# An antibody Fv against holo-[acyl-carrier-protein] synthase

## The starting interface

The starting design was an antibody Fv set against a largely helical, positively charged face of holo-[acyl-carrier-protein] synthase from Eubacteriales.

Target: MIAGIGMDMVEIHRVVKACERAAFLKKYFTEAERELIAVDLKRAADNFAVKEAVSKMFGTGFREISPIDIECLRDKLGKPYVNLYGKAAEYKRLLSIDEIYVTITNTRELSAAVAVGETKNEISYESRTDEGD

Starting design: VH: DVQLQESGPSLVKPSQTLSLTCSVTGDSSGDDKRSWIRKFPGNRLEYMGFVRDPTLLDYNPSLKSRISITRDTSKNQYYLDLNSVTTEDTATYYCANYDLDYWGQGTLVTVSA VL: DIVLTQSPATLSVTPGNSVSLSCRASQSVDNNLHWYQQKSHESPRLLIKYASTRFSGIPSRFSGSGSGTDFTLSINSVETEDFGMYFCQQSDLSPLTFGGGTKLEIK

Predicted structure:
Amino acid sequence: MIAGIGMDMVEIHRVVKACERAAFLKKYFTEAERELIAVDLKRAADNFAVKEAVSKMFGTGFREISPIDIECLRDKLGKPYVNLYGKAAEYKRLLSIDEIYVTITNTRELSAAVAVGETKNEISYESRTDEGD
Amino acid sequence: DVQLQESGPSLVKPSQTLSLTCSVTGDSSGDDKRSWIRKFPGNRLEYMGFVRDPTLLDYNPSLKSRISITRDTSKNQYYLDLNSVTTEDTATYYCANYDLDYWGQGTLVTVSA
Amino acid sequence: DIVLTQSPATLSVTPGNSVSLSCRASQSVDNNLHWYQQKSHESPRLLIKYASTRFSGIPSRFSGSGSGTDFTLSINSVETEDFGMYFCQQSDLSPLTFGGGTKLEIK
Repeated sequence: MIAGIGMDMVEIHRVVKACERAAFLKKYFTEAERELIAVDLKRAADNFAVKEAVSKMFGTGFREISPIDIECLRDKLGKPYVNLYGKAAEYKRLLSIDEIYVTITNTRELSAAVAVGETKNEISYESRTDEGD
Repeated sequence: DVQLQESGPSLVKPSQTLSLTCSVTGDSSGDDKRSWIRKFPGNRLEYMGFVRDPTLLDYNPSLKSRISITRDTSKNQYYLDLNSVTTEDTATYYCANYDLDYWGQGTLVTVSA
Repeated sequence: DIVLTQSPATLSVTPGNSVSLSCRASQSVDNNLHWYQQKSHESPRLLIKYASTRFSGIPSRFSGSGSGTDFTLSINSVETEDFGMYFCQQSDLSPLTFGGGTKLEIK
């Protein structure tokens, strides 16, 4: 079932401008993310929109969660996915979120992202209860 | 062009909250990021942080537990709150844009009993 | 934090002579080093961005050089309006930090 949804939209030029400062890049993006950004600066805005969408999906914003703790990468098919660290990983566990799905879309001026958190009620087939029948 | 003006009390007592306002005039551009910097007696400069709307923040870790930088878009004003001040917070406080190429005139705040 | 050490702390110069101000970083900041001037009772004024790029409206007698850890601001033929404080500032790593300053004063 869906445990949370978040969406955000950012102006590409404003994120790219912020990234001209190396300190901003290093504080907000992991080394793997910075490799993506070095190839295409628009990916900074895309990834920042994902970080914002995920923080909204948690309901926290960036007061509790640092943007660097929400890493957005691309799989072999080019599909975006997130890895969580620090407080972001903590909130995923506390909210019982099993999977986070993200998607990105662009205009020439805007990057938009949606994040959906899924929770699954699973009963282990191999688990024993405290009391058997 | 853009003009920045700091305002607030010139004297604050220890343990109180220092509250300053940065008023921005002449700005219709997309540059909505404002930084705060302070200059201590003895010419030491410290970058305090910036804000651009609620989700893009960067605070100096040394101030993280005490600082809040916020904005009121309807008044085109940016606010600095520094909690639990001591005499070591006596400084001239500046607001500036993100690139740090436009600075206000600065306001001296003295923290003393 | 990245520490920026400026030397000398004070430089006395006769107008018309040339000077060089040093800024040394505790670790590499690549070219993410900037220079500011602050005269008495004024706010800081950006002179040089990214080690060597003069900001708009800055006279050509100001120039910057260096990369990594060692940076120099040069002022050719110092004018009386140039006296004041000079600061370097790095933007390579958060938090942003400033040097302790060099005071340029008249001999």

Residues are numbered sequentially along each chain; binder residues are marked VH or VL, and all others belong to the target. Every structure and outcome here comes from computation, with no affinity measured.

VH Asp32, VH Asp99, VL Asp92 and VH Asp58 formed salt bridges with Arg14, Lys17, Lys26 and Lys27, respectively. Arg21 lay against VH Tyr98, VL Ser91 and VL Leu96 and hydrogen-bonded to VH Tyr47. In CDR-H2, VH Phe50 rested on Phe24, and VH Leu56 on Phe24 and Phe48.

## The light-chain loops

The first step, VL L93W, was predicted to bind much more weakly than the starting design and was dropped. VL Leu93 had only grazed Ala23 and Lys26. With tryptophan, the complex could not be modelled reliably, so any explanation, such as too little room for the indole ring, is tentative.

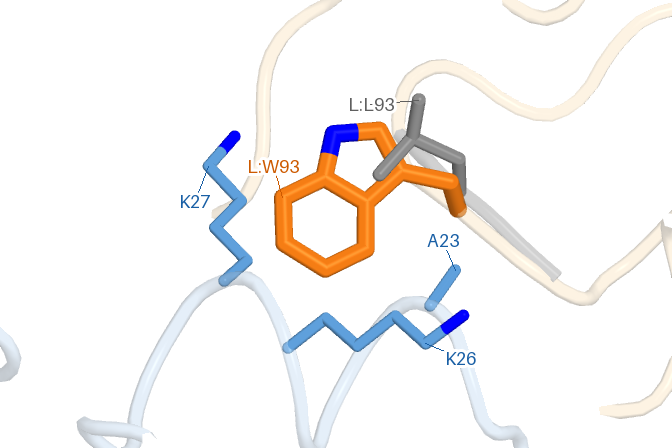
VL L93W overlaid on the earlier pose near Ala23, Lys26 and Lys27, with the old side chain gray, the new one orange and target residues blue. In every panel, a dashed line is a polar contact in that particular model; a bond that most other predictions lack is treated as absent in the text.

With VL Y50R, predicted affinity was higher, and this became the best design so far. The tyrosine in CDR-L2 had hydrogen-bonded to the backbone of Glu20, whereas arginine only brushed that residue. A positive charge near a glutamate may have helped, but no salt bridge appeared, and the contacts do not explain the gain.

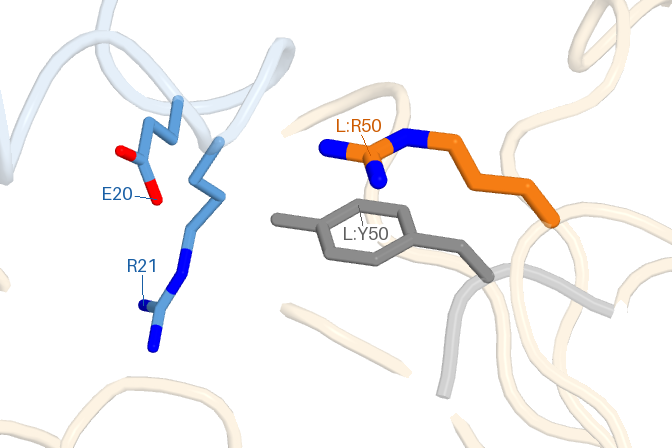
VL Y50R beside Glu20 and Arg21.

VL D92Q sent computed binding sharply down and was discarded. VL Asp92 had formed a salt bridge with Lys26, which a neutral amide cannot do. The lost charge is a plausible cause, although the variant gave no dependable pose in which to check.

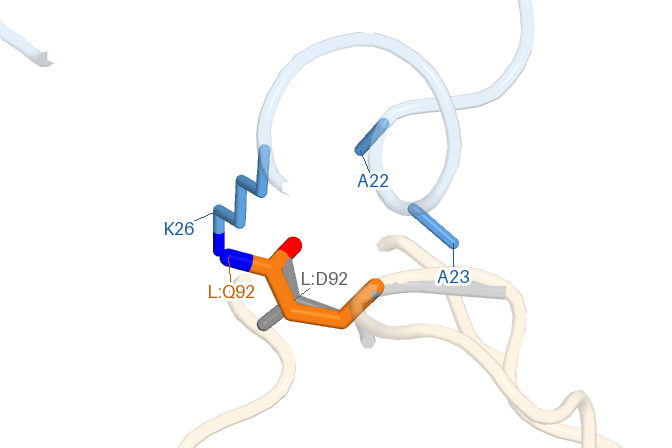
VL D92Q overlaid on the earlier pose near Ala22, Ala23 and Lys26.

Next came VL S94N, which had a much lower predicted affinity and was not kept. Asparagine, like serine, made only glancing contact with Ala23 and Lys27. Farther away, VH Thr55 lost its hydrogen bond to Glu52, while VH Arg52 gained a salt bridge there and the VH Gly30 backbone bonded to Arg14. These shifts do not readily account for so large a loss.

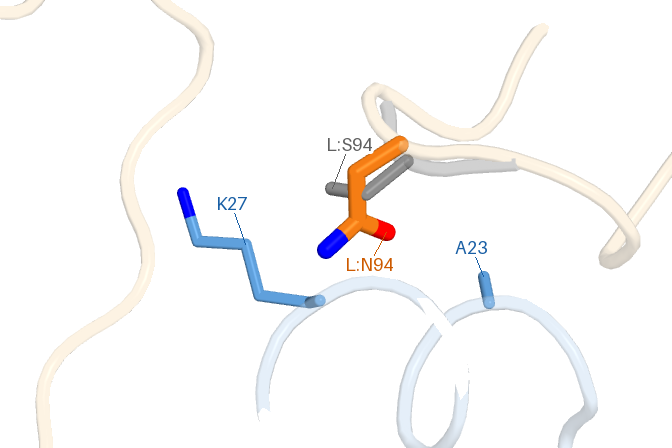
VL S94N near Ala23 and Lys27.

VL D92E was also predicted to bind far more weakly, so aspartate stayed. Glutamate preserved the salt bridge with Lys26 and showed a main-chain hydrogen bond to Ala23. Charge alone was evidently insufficient. Glutamine and glutamate are both one methylene longer than aspartate, which suggests that length mattered here.

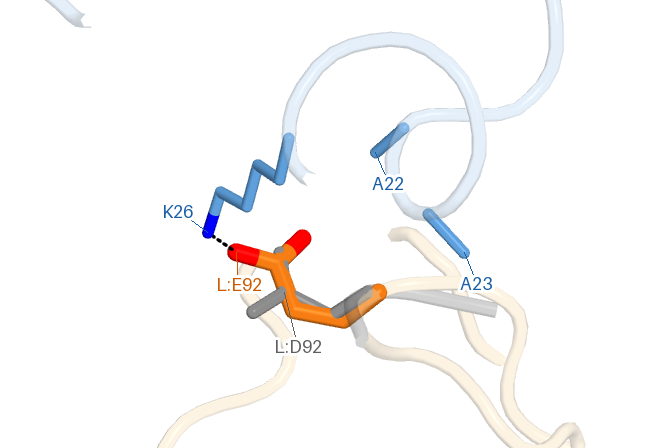
VL D92E with Ala22, Ala23 and Lys26.

## Around Arg14, Arg21 and Lys27

Computed binding went up with VH R52Y, which joined VL Y50R in the best design so far. VH Arg52 had by then been making little contact with Arg14, a residue of the same charge. Tyrosine packed against Arg14 and hydrogen-bonded to it. Replacing a repelling charge with a neutral aromatic ring probably outweighed the new, unfavorable proximity of VH Asp53 to Glu52.

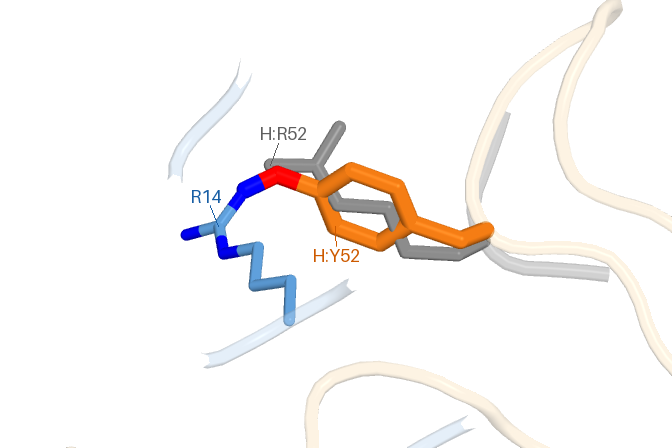
VH R52Y next to Arg14.

The VL L96Y variant had a far lower predicted affinity and was set aside. Leucine had supported Arg21, but tyrosine lay against Ala23 instead. Arg21 lost its hydrogen bonds to VH Tyr47 and the VH Tyr98 backbone, pairing instead with VH Asp99 and VL His34. The VH Thr55 backbone also lost its bond to Tyr28. The larger ring seems to have pushed Arg21 into a less favorable arrangement.

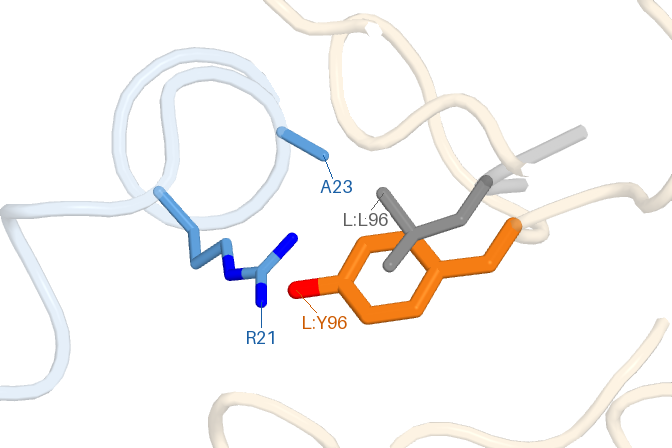
VL L96Y with Arg21 and Ala23.

VL S94D was predicted to bind more tightly and was carried forward. Where serine had scarcely reached Lys27, aspartate packed against it and formed a salt bridge. Since the similarly sized asparagine had fared badly, the charge was probably important. VH Tyr52 also settled onto Phe24 and Phe48, although VH Thr55 lost contacts with Tyr28 and Glu52, and VH Lys33 traded a hydrogen bond to the Arg14 backbone for a position near its positive charge.

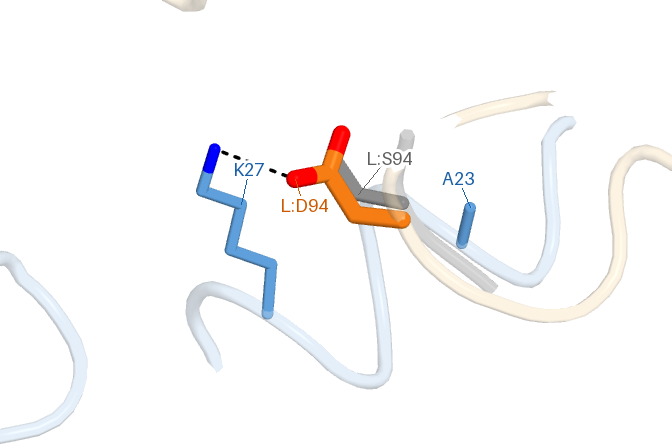
VL S94D beside Ala23 and Lys27.

## CDR-H2 and the aromatic patch

Restoring arginine with VH Y52R made computed binding fall steeply, and tyrosine was retained. The ring had been nestled among Arg14, Ala18, Phe24 and Phe48, while arginine only skimmed Arg14, Val15 and Phe48. This reversal supported the view that a site combining nonpolar surface with a positive charge suits an aromatic side chain better than another cation.

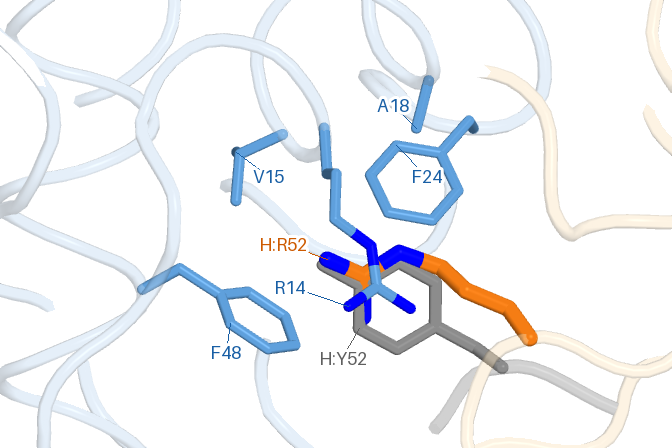
VH Y52R among Arg14, Val15, Ala18, Phe24 and Phe48.

For VH L56Y, predicted affinity was lower, leaving the best design so far unchanged. Leucine had packed against Tyr28, Phe48, Phe62 and Pro67. Tyrosine kept Phe48 and Phe62 and gained packing and a hydrogen bond with Glu52, but gave up Tyr28 and Pro67. In addition, VH Tyr52 left Phe24, and VH Asp58 lost its hydrogen bond to Tyr28. The new polar contact apparently did not repay the poorer fit.

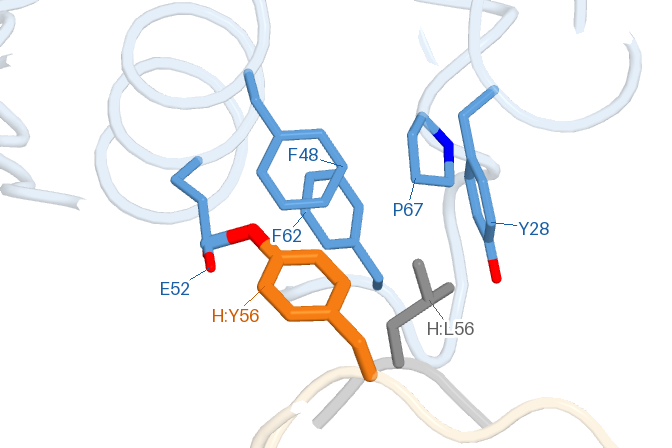
VH L56Y among Tyr28, Phe48, Glu52, Phe62 and Pro67.

VH L56A was likewise predicted to bind more weakly and was dropped. Alanine made no lasting contact with the target. The same neighboring contacts of VH Tyr52 and VH Asp58 disappeared, though VH Lys33 regained its bond to the Arg14 backbone. With both a larger and a smaller residue faring worse, leucine appeared to fill this hydrophobic site well and help position its neighbors.

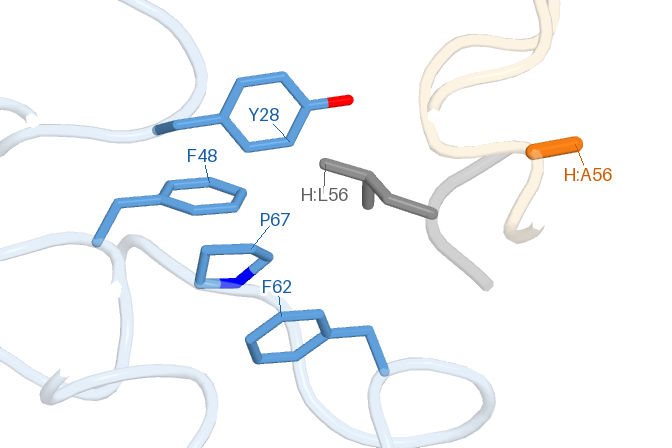
VH L56A facing Tyr28, Phe48, Phe62 and Pro67.

Computed binding dropped a long way with VH D58Y, which was not adopted. Aspartate had packed on Lys27 and Tyr28, forming a salt bridge with the former and a hydrogen bond with the latter. Tyrosine kept only the packing on Lys27. Elsewhere, VH Asp32 lost its packing on Arg14 and VH Tyr52 on Phe24, while VH Thr55, VH Leu56 and VL Arg50 gained contacts. The ring may have disturbed the loop as well as removing polar bonds.

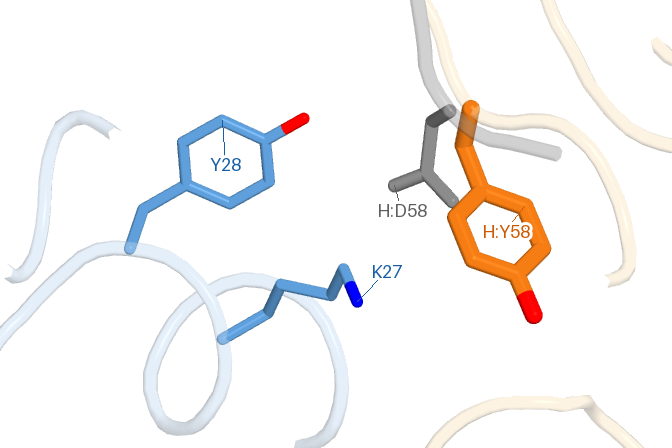
VH D58Y next to Lys27 and Tyr28.

## Polar contacts at Arg21 and Lys27

VH S35E left predicted affinity about the same and was not carried forward. Serine had hardly touched Arg21, and glutamate formed a salt bridge with it. However, VH Asp99 switched from Lys17 to Arg21, and backbone hydrogen bonds were lost between VH Tyr98 and Arg21 and between VL Asp92 and Ala23. The gains and losses appear to have cancelled.

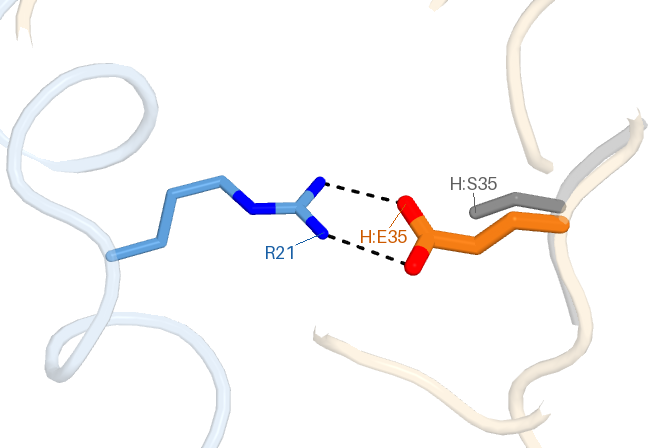
VH S35E beside Arg21.

With VL D94E, the design was predicted to bind much more weakly, so aspartate remained. Glutamate still packed on Lys27 and kept the salt bridge, but VH Leu56 lost Pro67 and VH Asp58 lost its hydrogen bond to Tyr28. The extra methylene may have shifted the target relative to CDR-H2. As at VL position 92, preserving a salt bridge did not preserve computed binding.

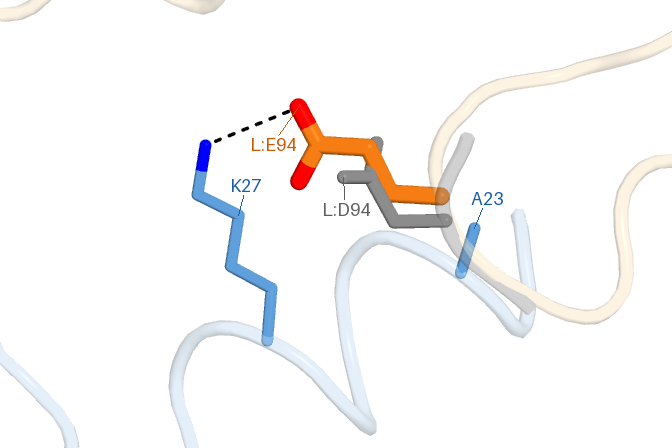
VL D94E near Ala23 and Lys27.

Computed binding was essentially unchanged by VH D58N, and the best design so far stood. Asparagine gave up the salt bridge with Lys27 and the packing, but kept the hydrogen bond to Tyr28. The charge here therefore seemed dispensable, perhaps because VL Asp94 already paired with Lys27. The earlier loss with tyrosine more likely reflected bulk or the missing bond to Tyr28.

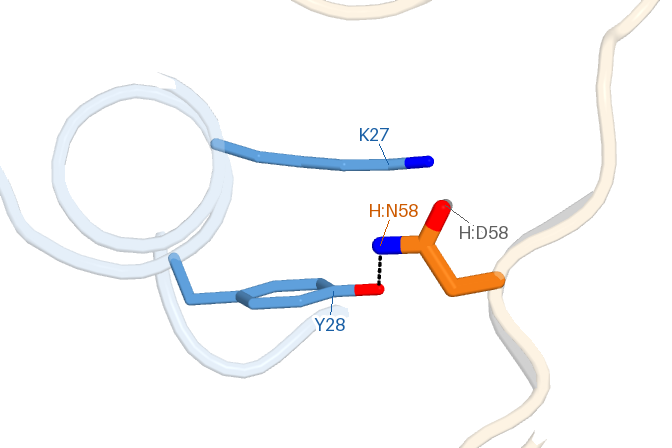
VH D58N with Lys27 and Tyr28.

VH Y98H lowered predicted affinity and was left out. In CDR-H3, histidine reproduced tyrosine's packing on Ala18 and Arg21, its hydrogen bond to the Ala18 backbone and its own main-chain bond to Arg21. The only other change was new packing of VH Thr55 on Phe62. The contacts leave the loss unexplained, though the smaller, more polar ring may have covered the surface less well.

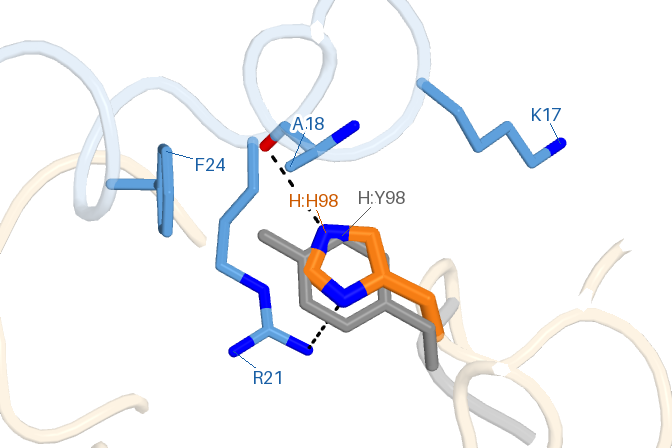
VH Y98H among Lys17, Ala18, Arg21 and Phe24.

## What the target favors

The best design overall combined VL Y50R, VH R52Y and VL S94D. It had a confidently modelled interface and was predicted to bind much more tightly than the starting design.

Final design: VH: DVQLQESGPSLVKPSQTLSLTCSVTGDSSGDDKRSWIRKFPGNRLEYMGFVYDPTLLDYNPSLKSRISITRDTSKNQYYLDLNSVTTEDTATYYCANYDLDYWGQGTLVTVSA VL: DIVLTQSPATLSVTPGNSVSLSCRASQSVDNNLHWYQQKSHESPRLLIKRASTRFSGIPSRFSGSGSGTDFTLSINSVETEDFGMYFCQQSDLDPLTFGGGTKLEIK

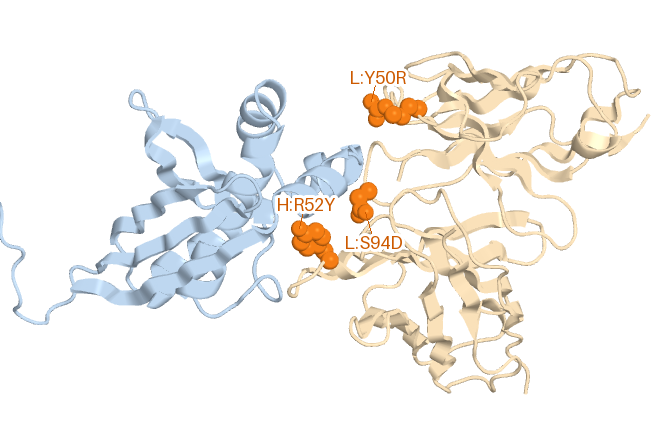
The whole final complex, with the target pale blue, the binder pale orange and the side chains that differ from the start as orange spheres.

The predictions favored short acidic side chains opposite the target's lysines: VL Asp92 at Lys26 and VL Asp94 at Lys27. VH Asp32 and VH Asp99 also paired with Arg14 and Lys17, though neither was varied. VH position 58 accepted aspartate or asparagine, both of which hydrogen-bonded to Tyr28.

For packing, they favored VH Tyr52 between Arg14 and the aromatic patch, VH Leu56 within that patch, and VH Tyr98 and VL Leu96 against Arg21. Arginine was preferred to tyrosine at VL position 50, for uncertain reasons.

They disfavored arginine at VH position 52, glutamate or a neutral amide at VL positions 92 and 94, and a smaller residue at VH position 56 or 98. Bulky aromatic rings were best avoided at VL positions 93 and 96 and VH positions 56 and 58, and an extra salt bridge to Arg21 brought no predicted benefit when existing bonds were lost with it.